# Mutating a minibinder against a bacterial CASTOR ACT domain-containing protein

Our target is a bacterial CASTOR ACT domain-containing protein.

Target sequence: MPLMNEISPALRKTINSSPFVLHPQRYTILQVQKCSNPQPHFLVTHEAEEVTVITTEKQRGLLQSDILQEQAWFQLIEFKMSTPFETPGFLAAIASKLASRHLNILLVSTFSKDWLLLKEENLEAGLSGLHELGFQAVSS

Starting binder: SKKSKGKKPPVFVIKVPKPSPKQQKEAEKVMKEIAKTMKQVAKRKGKKLFPGKKFKTKKELKKYLKENNLDDDYLSDDDDDDYLYYLGPTMIYN

This is the structural model for those sequences.
């Protein structure tokens, strides 16, 4: 009878082999009128009625005149060896742990990695939750 | 059963085997990088950091956590003296 807070042996192994890096930059999440040059930004999505950009404080200036709404500030965590297409429950474990600590998060999966955005005021609690799950911080 | 304990500052810990100088250097580098980032966040939020600390045994770490009213609920009860423990920085709440 599995409960939502149990981690399978396979998932435990994946967590133990998926180190994370805390990126030092602060990030912001923008709703913008347009984004003509996506290259400097971490993430750009084109949705039916909006463009969303996730980018650093430094790169935000490139979009200053196009910002419609903003949610700031976040810290970015990179899970170095995650396998987004092959690891059932990986994101669920992270989300469930951090939700149990009442933390709002954003999770992003790219082709080879999973990424976590934490509001900067929640950084300490988020790192504690990741440590409790068994993740290990590494240097960049 | 859910814990109803009052709010304790969260902590994180890096555990390193003592006979591995390479792993100890890596843990120190990681802690330095995290501390730098947390100092920037603390400064922006008008908070101070309680600095990170190294412990030779889990027993010393658990004693320190209890004495400073820090959360130790997820540390295992094993007495394991073959590891060094690096406690990460903690933001001081007002």

Every structure and outcome here comes from computation rather than experiment.

## F12L/E33Y

Consider F12L/E33Y. The binder's Phe12 rests against the target's Leu127 and His131, while its Glu33 touches Ser139 and hydrogen-bonds to the Ser140 backbone. Relative to the starting design, predicted affinity is lowered. No reliable pose emerges, so we cannot tell which mutation is responsible.

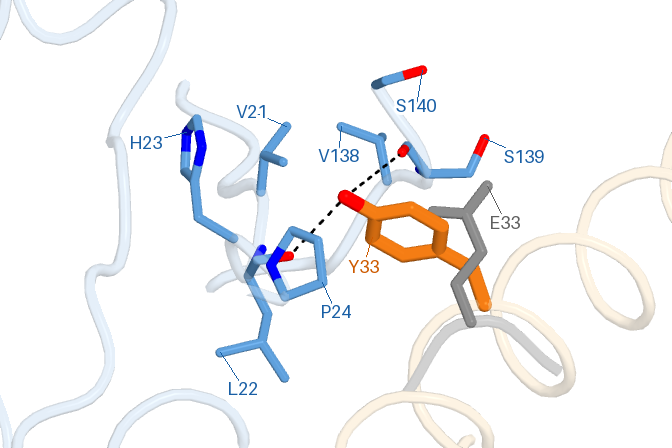
E33Y near the target's Ser139 and Ser140, with the old side chain gray, the new one orange and target residues blue. Dashes in these pictures mark polar contacts in a single prediction; the text follows the consensus of the predictions, so the two can differ.

## V30T

Val30, in the binder's first helix, lies against the target's Ala137, Val138 and Ser139. The V30T variant is predicted to bind more avidly than the starting design, and becomes the current lead.

Threonine keeps those contacts and adds a hydrogen bond to the Ser139 backbone, although the binder's Glu26 loses its bond to Ser139. Valine's branched shape plus a hydroxyl probably suits this exposed target backbone.

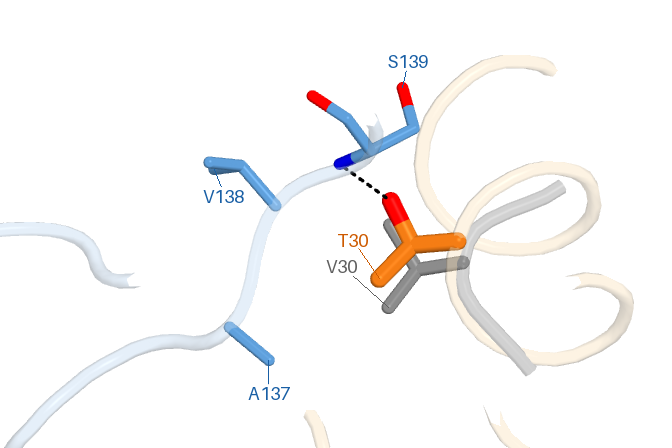
V30T beside the target's Ala137, Val138 and Ser139.

## P10H/T30S/T37G/L75Y

The binder's Pro10 meets the target's Glu124 and Ala125, Thr30 holds Ser139, Thr37 contacts Leu22 and Pro24, and Leu75 grazes His131. So here's the deal with this variant: it is predicted to bind far worse than the current lead.

It has no dependable pose. Trimming two helix side chains, one to helix-weakening glycine, could contribute.

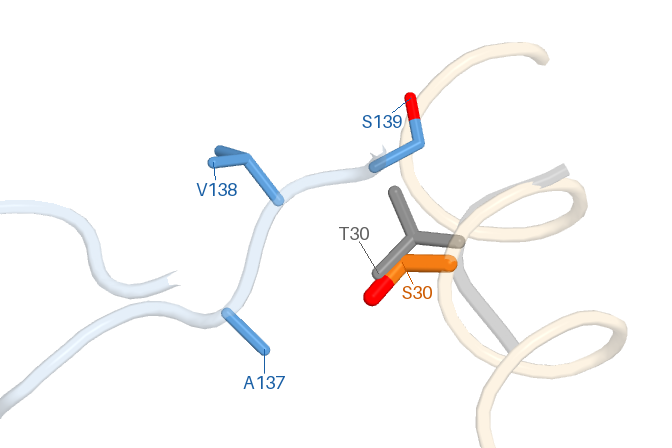
T30S overlaid on the earlier pose, by the target's Ala137, Val138 and Ser139.

## I14F/T30K

The binder's Ile14, on a strand, brushes the target's Gln136 and Ala137, and Thr30 spans Ala137 to Ser139. Our predicted call on I14F/T30K: far worse.

Both new side chains reach the target's Phe20 and Ala137, lysine through a hydrogen bond to the Phe20 backbone. But binder positions 29, 30 and 33 all let go of Ser139, and the bond to the Ser140 backbone disappears. The added bulk may displace the helix.

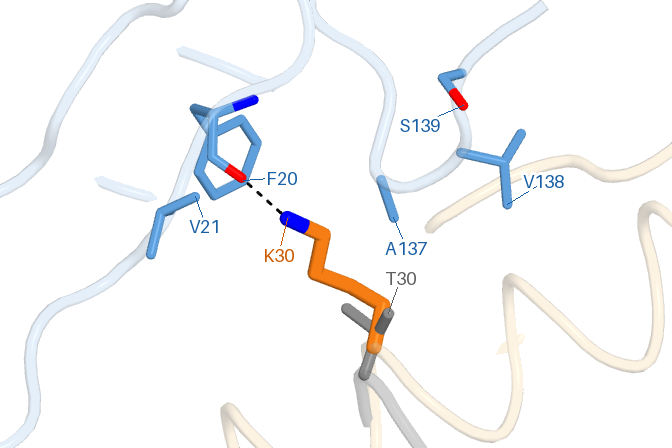
T30K among the target's Phe20, Val21 and Ala137 to Ser139.

## D79E

Asp79 sits in a binder loop without lasting target contact. Assuming the binder acquires D79E, the complex is expected to be about as stable as before. Glutamate keeps the charge and also stays clear of the target, so we keep the current lead.

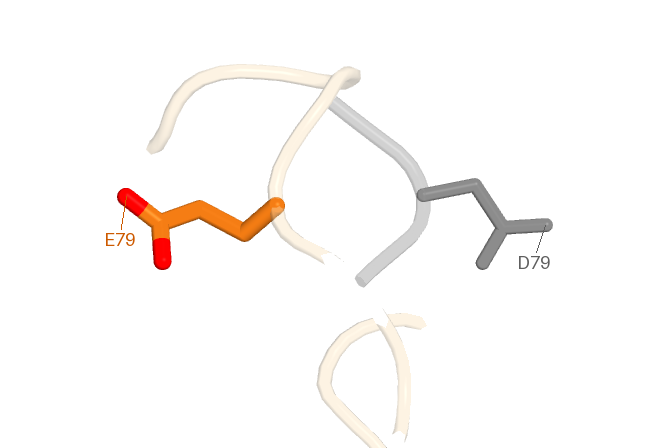
D79E, with the old binder overlaid on the new pose and no target residue nearby.

## K2L

Consider K2L, at a lysine near the binder's N-terminus with no persistent target partner. Predicted affinity is neither appreciably raised nor lowered. Leucine finds no partner either, and we leave it behind.

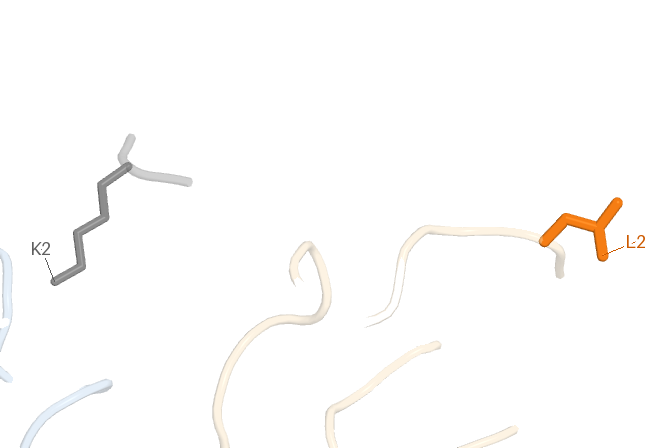
K2L, with the old binder overlaid on the new pose and no target residue within drawing range.

## P10T/K15R/E33D/R44A

The binder's Pro10 contacts the target's Glu124 and Ala125, Lys15 has a backbone hydrogen bond with Gln136, and Glu33 bonds to Ser140. Arg44 forms a salt bridge with Glu120, despite lying against the target's positive Arg26. This variant is expected to bind far less avidly than the current lead.

Its pose is uncertain. Alanine cannot form the salt bridge and aspartate may be too short for Ser140, but neither is tested alone.

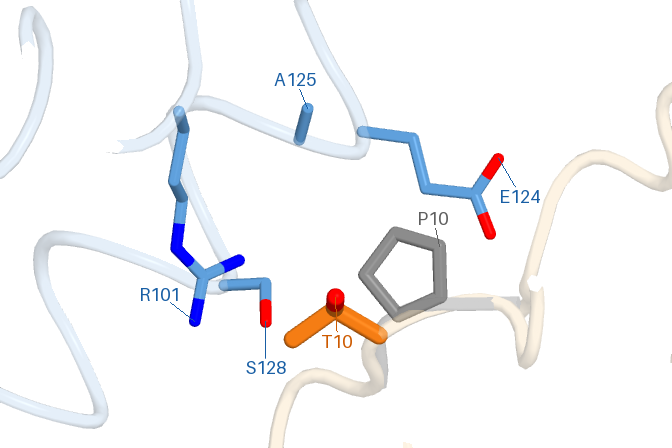
P10T overlaid on the earlier pose, near the target's Arg101, Glu124, Ala125 and Ser128.

## F12L/Y74K

Two binder aromatics flank the target's His131: Phe12, which also touches Leu127, and Tyr74, which also touches Glu132. So here's the deal with F12L/Y74K: modelled binding is much worse.

Leucine loses Leu127, and lysine gives up His131 while forming a salt bridge with Glu132. The new charge pair apparently cannot make up for the two rings.

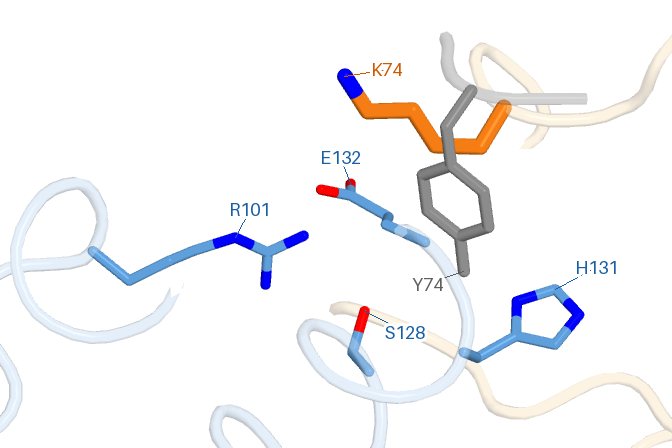
Y74K near the target's Arg101, Ser128, His131 and Glu132.

## F12A/V13Y/K29E/M38L

The binder's Phe12 and Val13 both contact the target's His131, Val13 also through a backbone hydrogen bond. Lys29 leans on Ser139, and Met38 on Glu124. The predicted call: far worse.

No trustworthy pose results. Removing the ring at binder position 12 is one plausible cause among four changes.

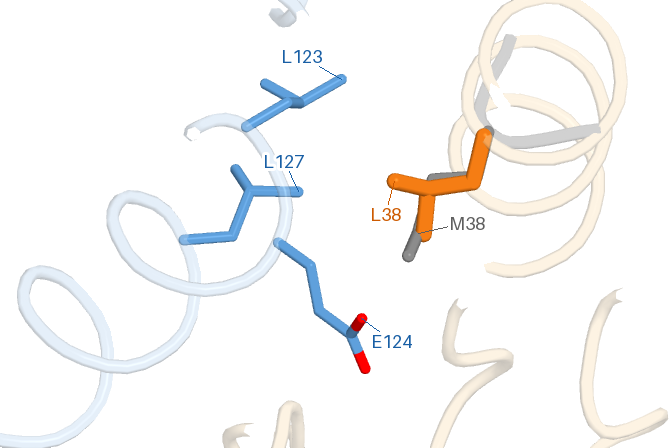
M38L beside the target's Leu123, Glu124 and Leu127.

## M38I/T90V

The binder's Met38, on the helix, and Thr90, on a strand, both press against the target's Glu124. Assuming the binder acquires M38I/T90V, the complex is predicted to be more stable, so both mutations join the current lead.

Ile38 keeps the contact and Val90 only skims Glu124. Elsewhere, the binder's Thr37 loses Pro24, and Lys45 no longer nestles against Glu121. These contacts don't explain the gain.

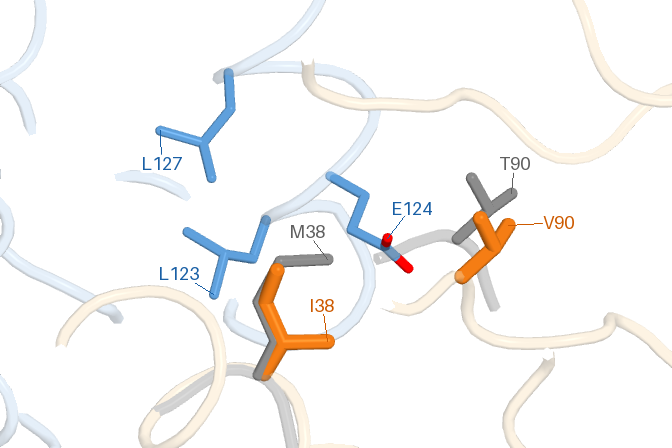
M38I and T90V by the target's Leu123, Glu124 and Leu127.

## V11T/T37V/K45L/F50L

Consider this set of four. The binder's Val11 has a backbone hydrogen bond with the target's Ser128, Thr37 touches Leu22, Lys45 forms salt bridges with Glu120 and Glu121, and Phe50 has no regular target contact. Predicted affinity is raised, and we carry all four forward.

Thr11 keeps the backbone bond, and Leu50 stays off the interface. Val37 reaches the target's Leu22, Pro24 and Gln75, while Leu45 rests on Glu121 with the salt bridges gone. A nonpolar valine may suit the leucine and proline patch, though the credit belongs to the set.

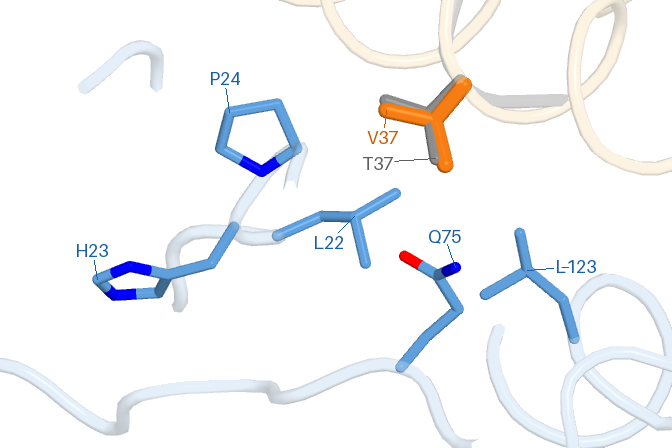
T37V against the target's Leu22, Pro24 and Gln75.

## I34W

Ile34, midway along the binder's helix, contacts the target's Leu22. The I34W variant is predicted to bind far less avidly than the current lead.

Tryptophan leaves Leu22 for Phe20, Leu127, His131 and Ala137, the very patch that the binder's Phe12 now occupies. Phe12 loses Phe20, Val13 loses its packing with His131, and Ile38 loses Glu124. The large ring seems to crowd out its neighbours.

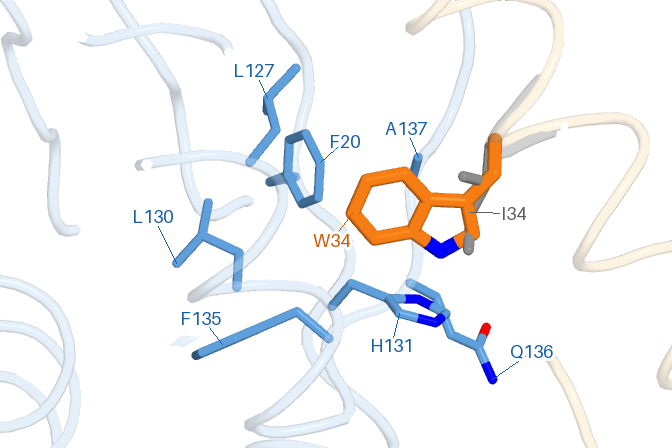
I34W, with the old binder overlaid on the new pose, near the target's Phe20, Leu127, His131 and Ala137.

## K7E/S76D/D78E/G88A

These are all binder loop positions, and only Lys7 comes near the target, grazing His102. So here's the deal: the variant is expected to bind about the same. None of the new residues holds a target contact, which probably explains the tolerance, and the current lead stands.

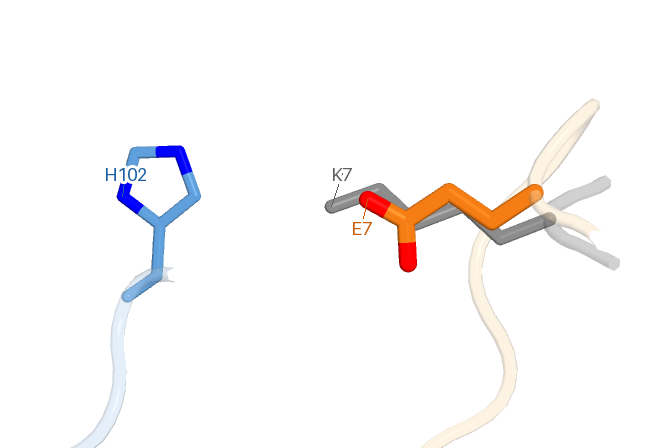
K7E near the target's His102.

## F12L/D71Y

The binder's Phe12 sits among the target's Phe20, Leu127, His131 and Ala137, and its Asp71 forms a salt bridge with Arg101. The predicted call on F12L/D71Y: much worse.

Leucine retains only Leu127 and His131, and neighbouring Val13 stops packing against His131. Tyr71 trades the salt bridge for a hydrogen bond to Glu132. Every variant replacing Phe12 has fared worse, suggesting that the patch needs the ring, although each carries other mutations too.

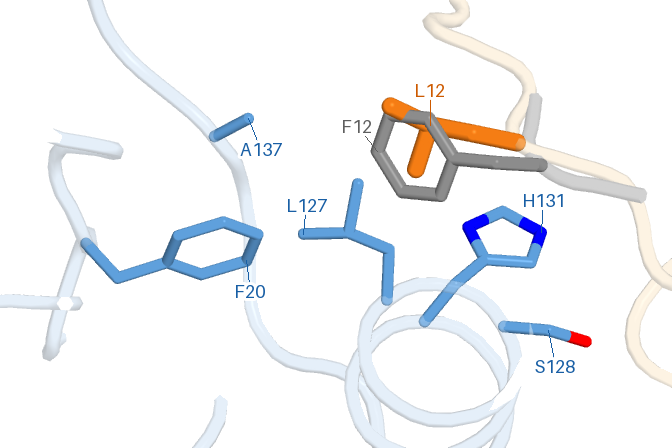
F12L among the target's Phe20, Leu127, His131 and Ala137.

## K29H/R44D/D71T/V90R

The binder's Lys29 touches the target's Ser139, Arg44 pairs with Glu120, Asp71 pairs with Arg101, and Val90 lightly meets Glu124. Assuming the binder acquires these mutations, the complex is predicted to be far less stable.

No convincing pose is found. Plausibly, losing both charge pairs hurts, and Asp44 could repel Glu120.

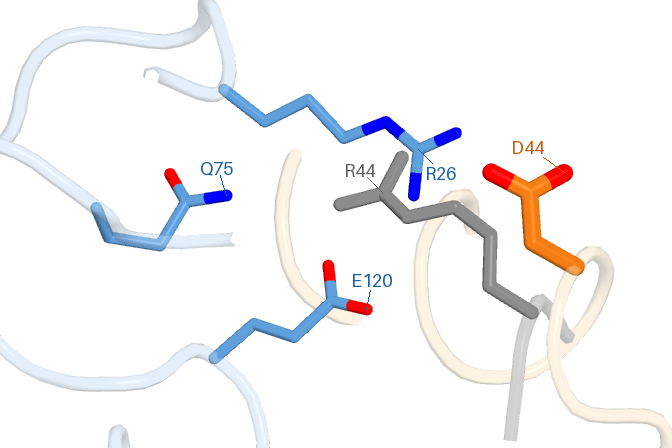
R44D overlaid on the earlier pose, near the target's Arg26, Gln75 and Glu120.

## T30V/L45Q

Consider T30V/L45Q. The binder's Thr30 hydrogen-bonds to the target's Ser139 backbone, and Leu45 lies against Glu121. Relative to the current lead, predicted affinity is lowered.

Gln45 keeps Glu121 and adds a hydrogen bond to Glu120. Val30 keeps its packing but loses the backbone bond, and the binder's Glu33 loses its bond to the Ser140 side chain. This fits the earlier hint that the threonine hydroxyl helps, though glutamine may contribute to the drop.

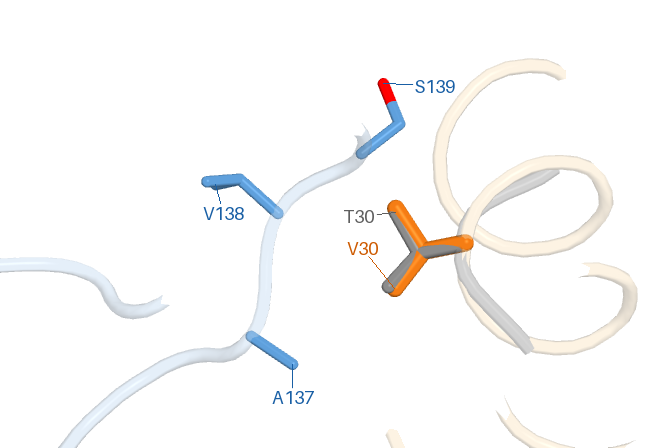
T30V beside the target's Ala137, Val138 and Ser139.

## V41Y

The binder's helical Val41 contacts the target's Glu120. The V41Y variant is expected to bind much less avidly than the current lead.

Tyrosine reaches Glu121 as well, but the binder's Met91 loses its backbone hydrogen bond with Glu124. The ring may wedge the partners apart.

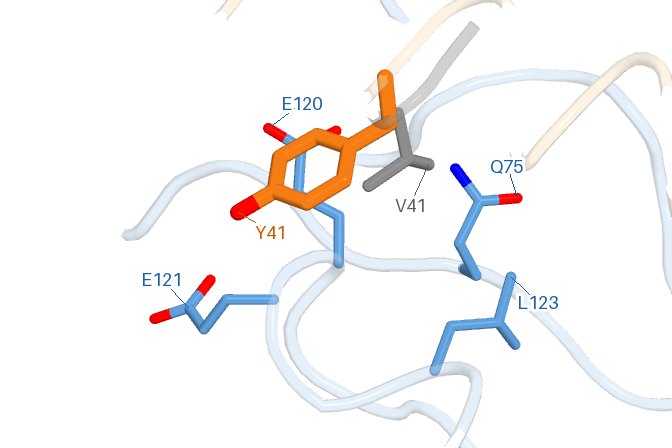
V41Y near the target's Gln75, Glu120, Glu121 and Leu123.

## What this target wants

The best design carries V11T/V30T/T37V/M38I/K45L/F50L/T90V. It is predicted to bind far better than the start, with a confidently modelled interface.

Final binder: SKKSKGKKPPTFVIKVPKPSPKQQKEAEKTMKEIAKVIKQVAKRLGKKLLPGKKFKTKKELKKYLKENNLDDDYLSDDDDDDYLYYLGPVMIYN

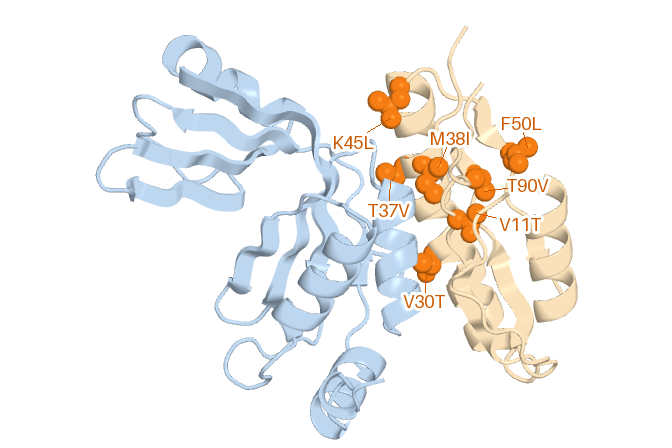
The final complex, with the target pale blue, the binder pale orange and side chains changed from the start as orange spheres.

Along the binder's helix, the predictions favor threonine at 30, bonding to the target's Ser139 backbone, supported by Lys29 and Glu33 at Ser139 and Ser140. They favor moderately sized nonpolar side chains at 34 and 37 against Leu22, and at 38, 41 and 45 against Glu124, Glu120 and Glu121.

With less certainty, since these positions never change alone, they favor binder aromatics at 12 and 74 around the target's His131, arginine at 44 for Glu120, and aspartate at 71 for Arg101. Backbone hydrogen bonds from binder positions 11, 13 and 91 to the target's Ser128, His131 and Glu124 complete the interface.

The predictions argue against large rings at binder positions 34 and 41, where new contacts come at the expense of existing ones, and probably against shrinking Phe12. The mutations confined to loops away from the interface make little predicted difference.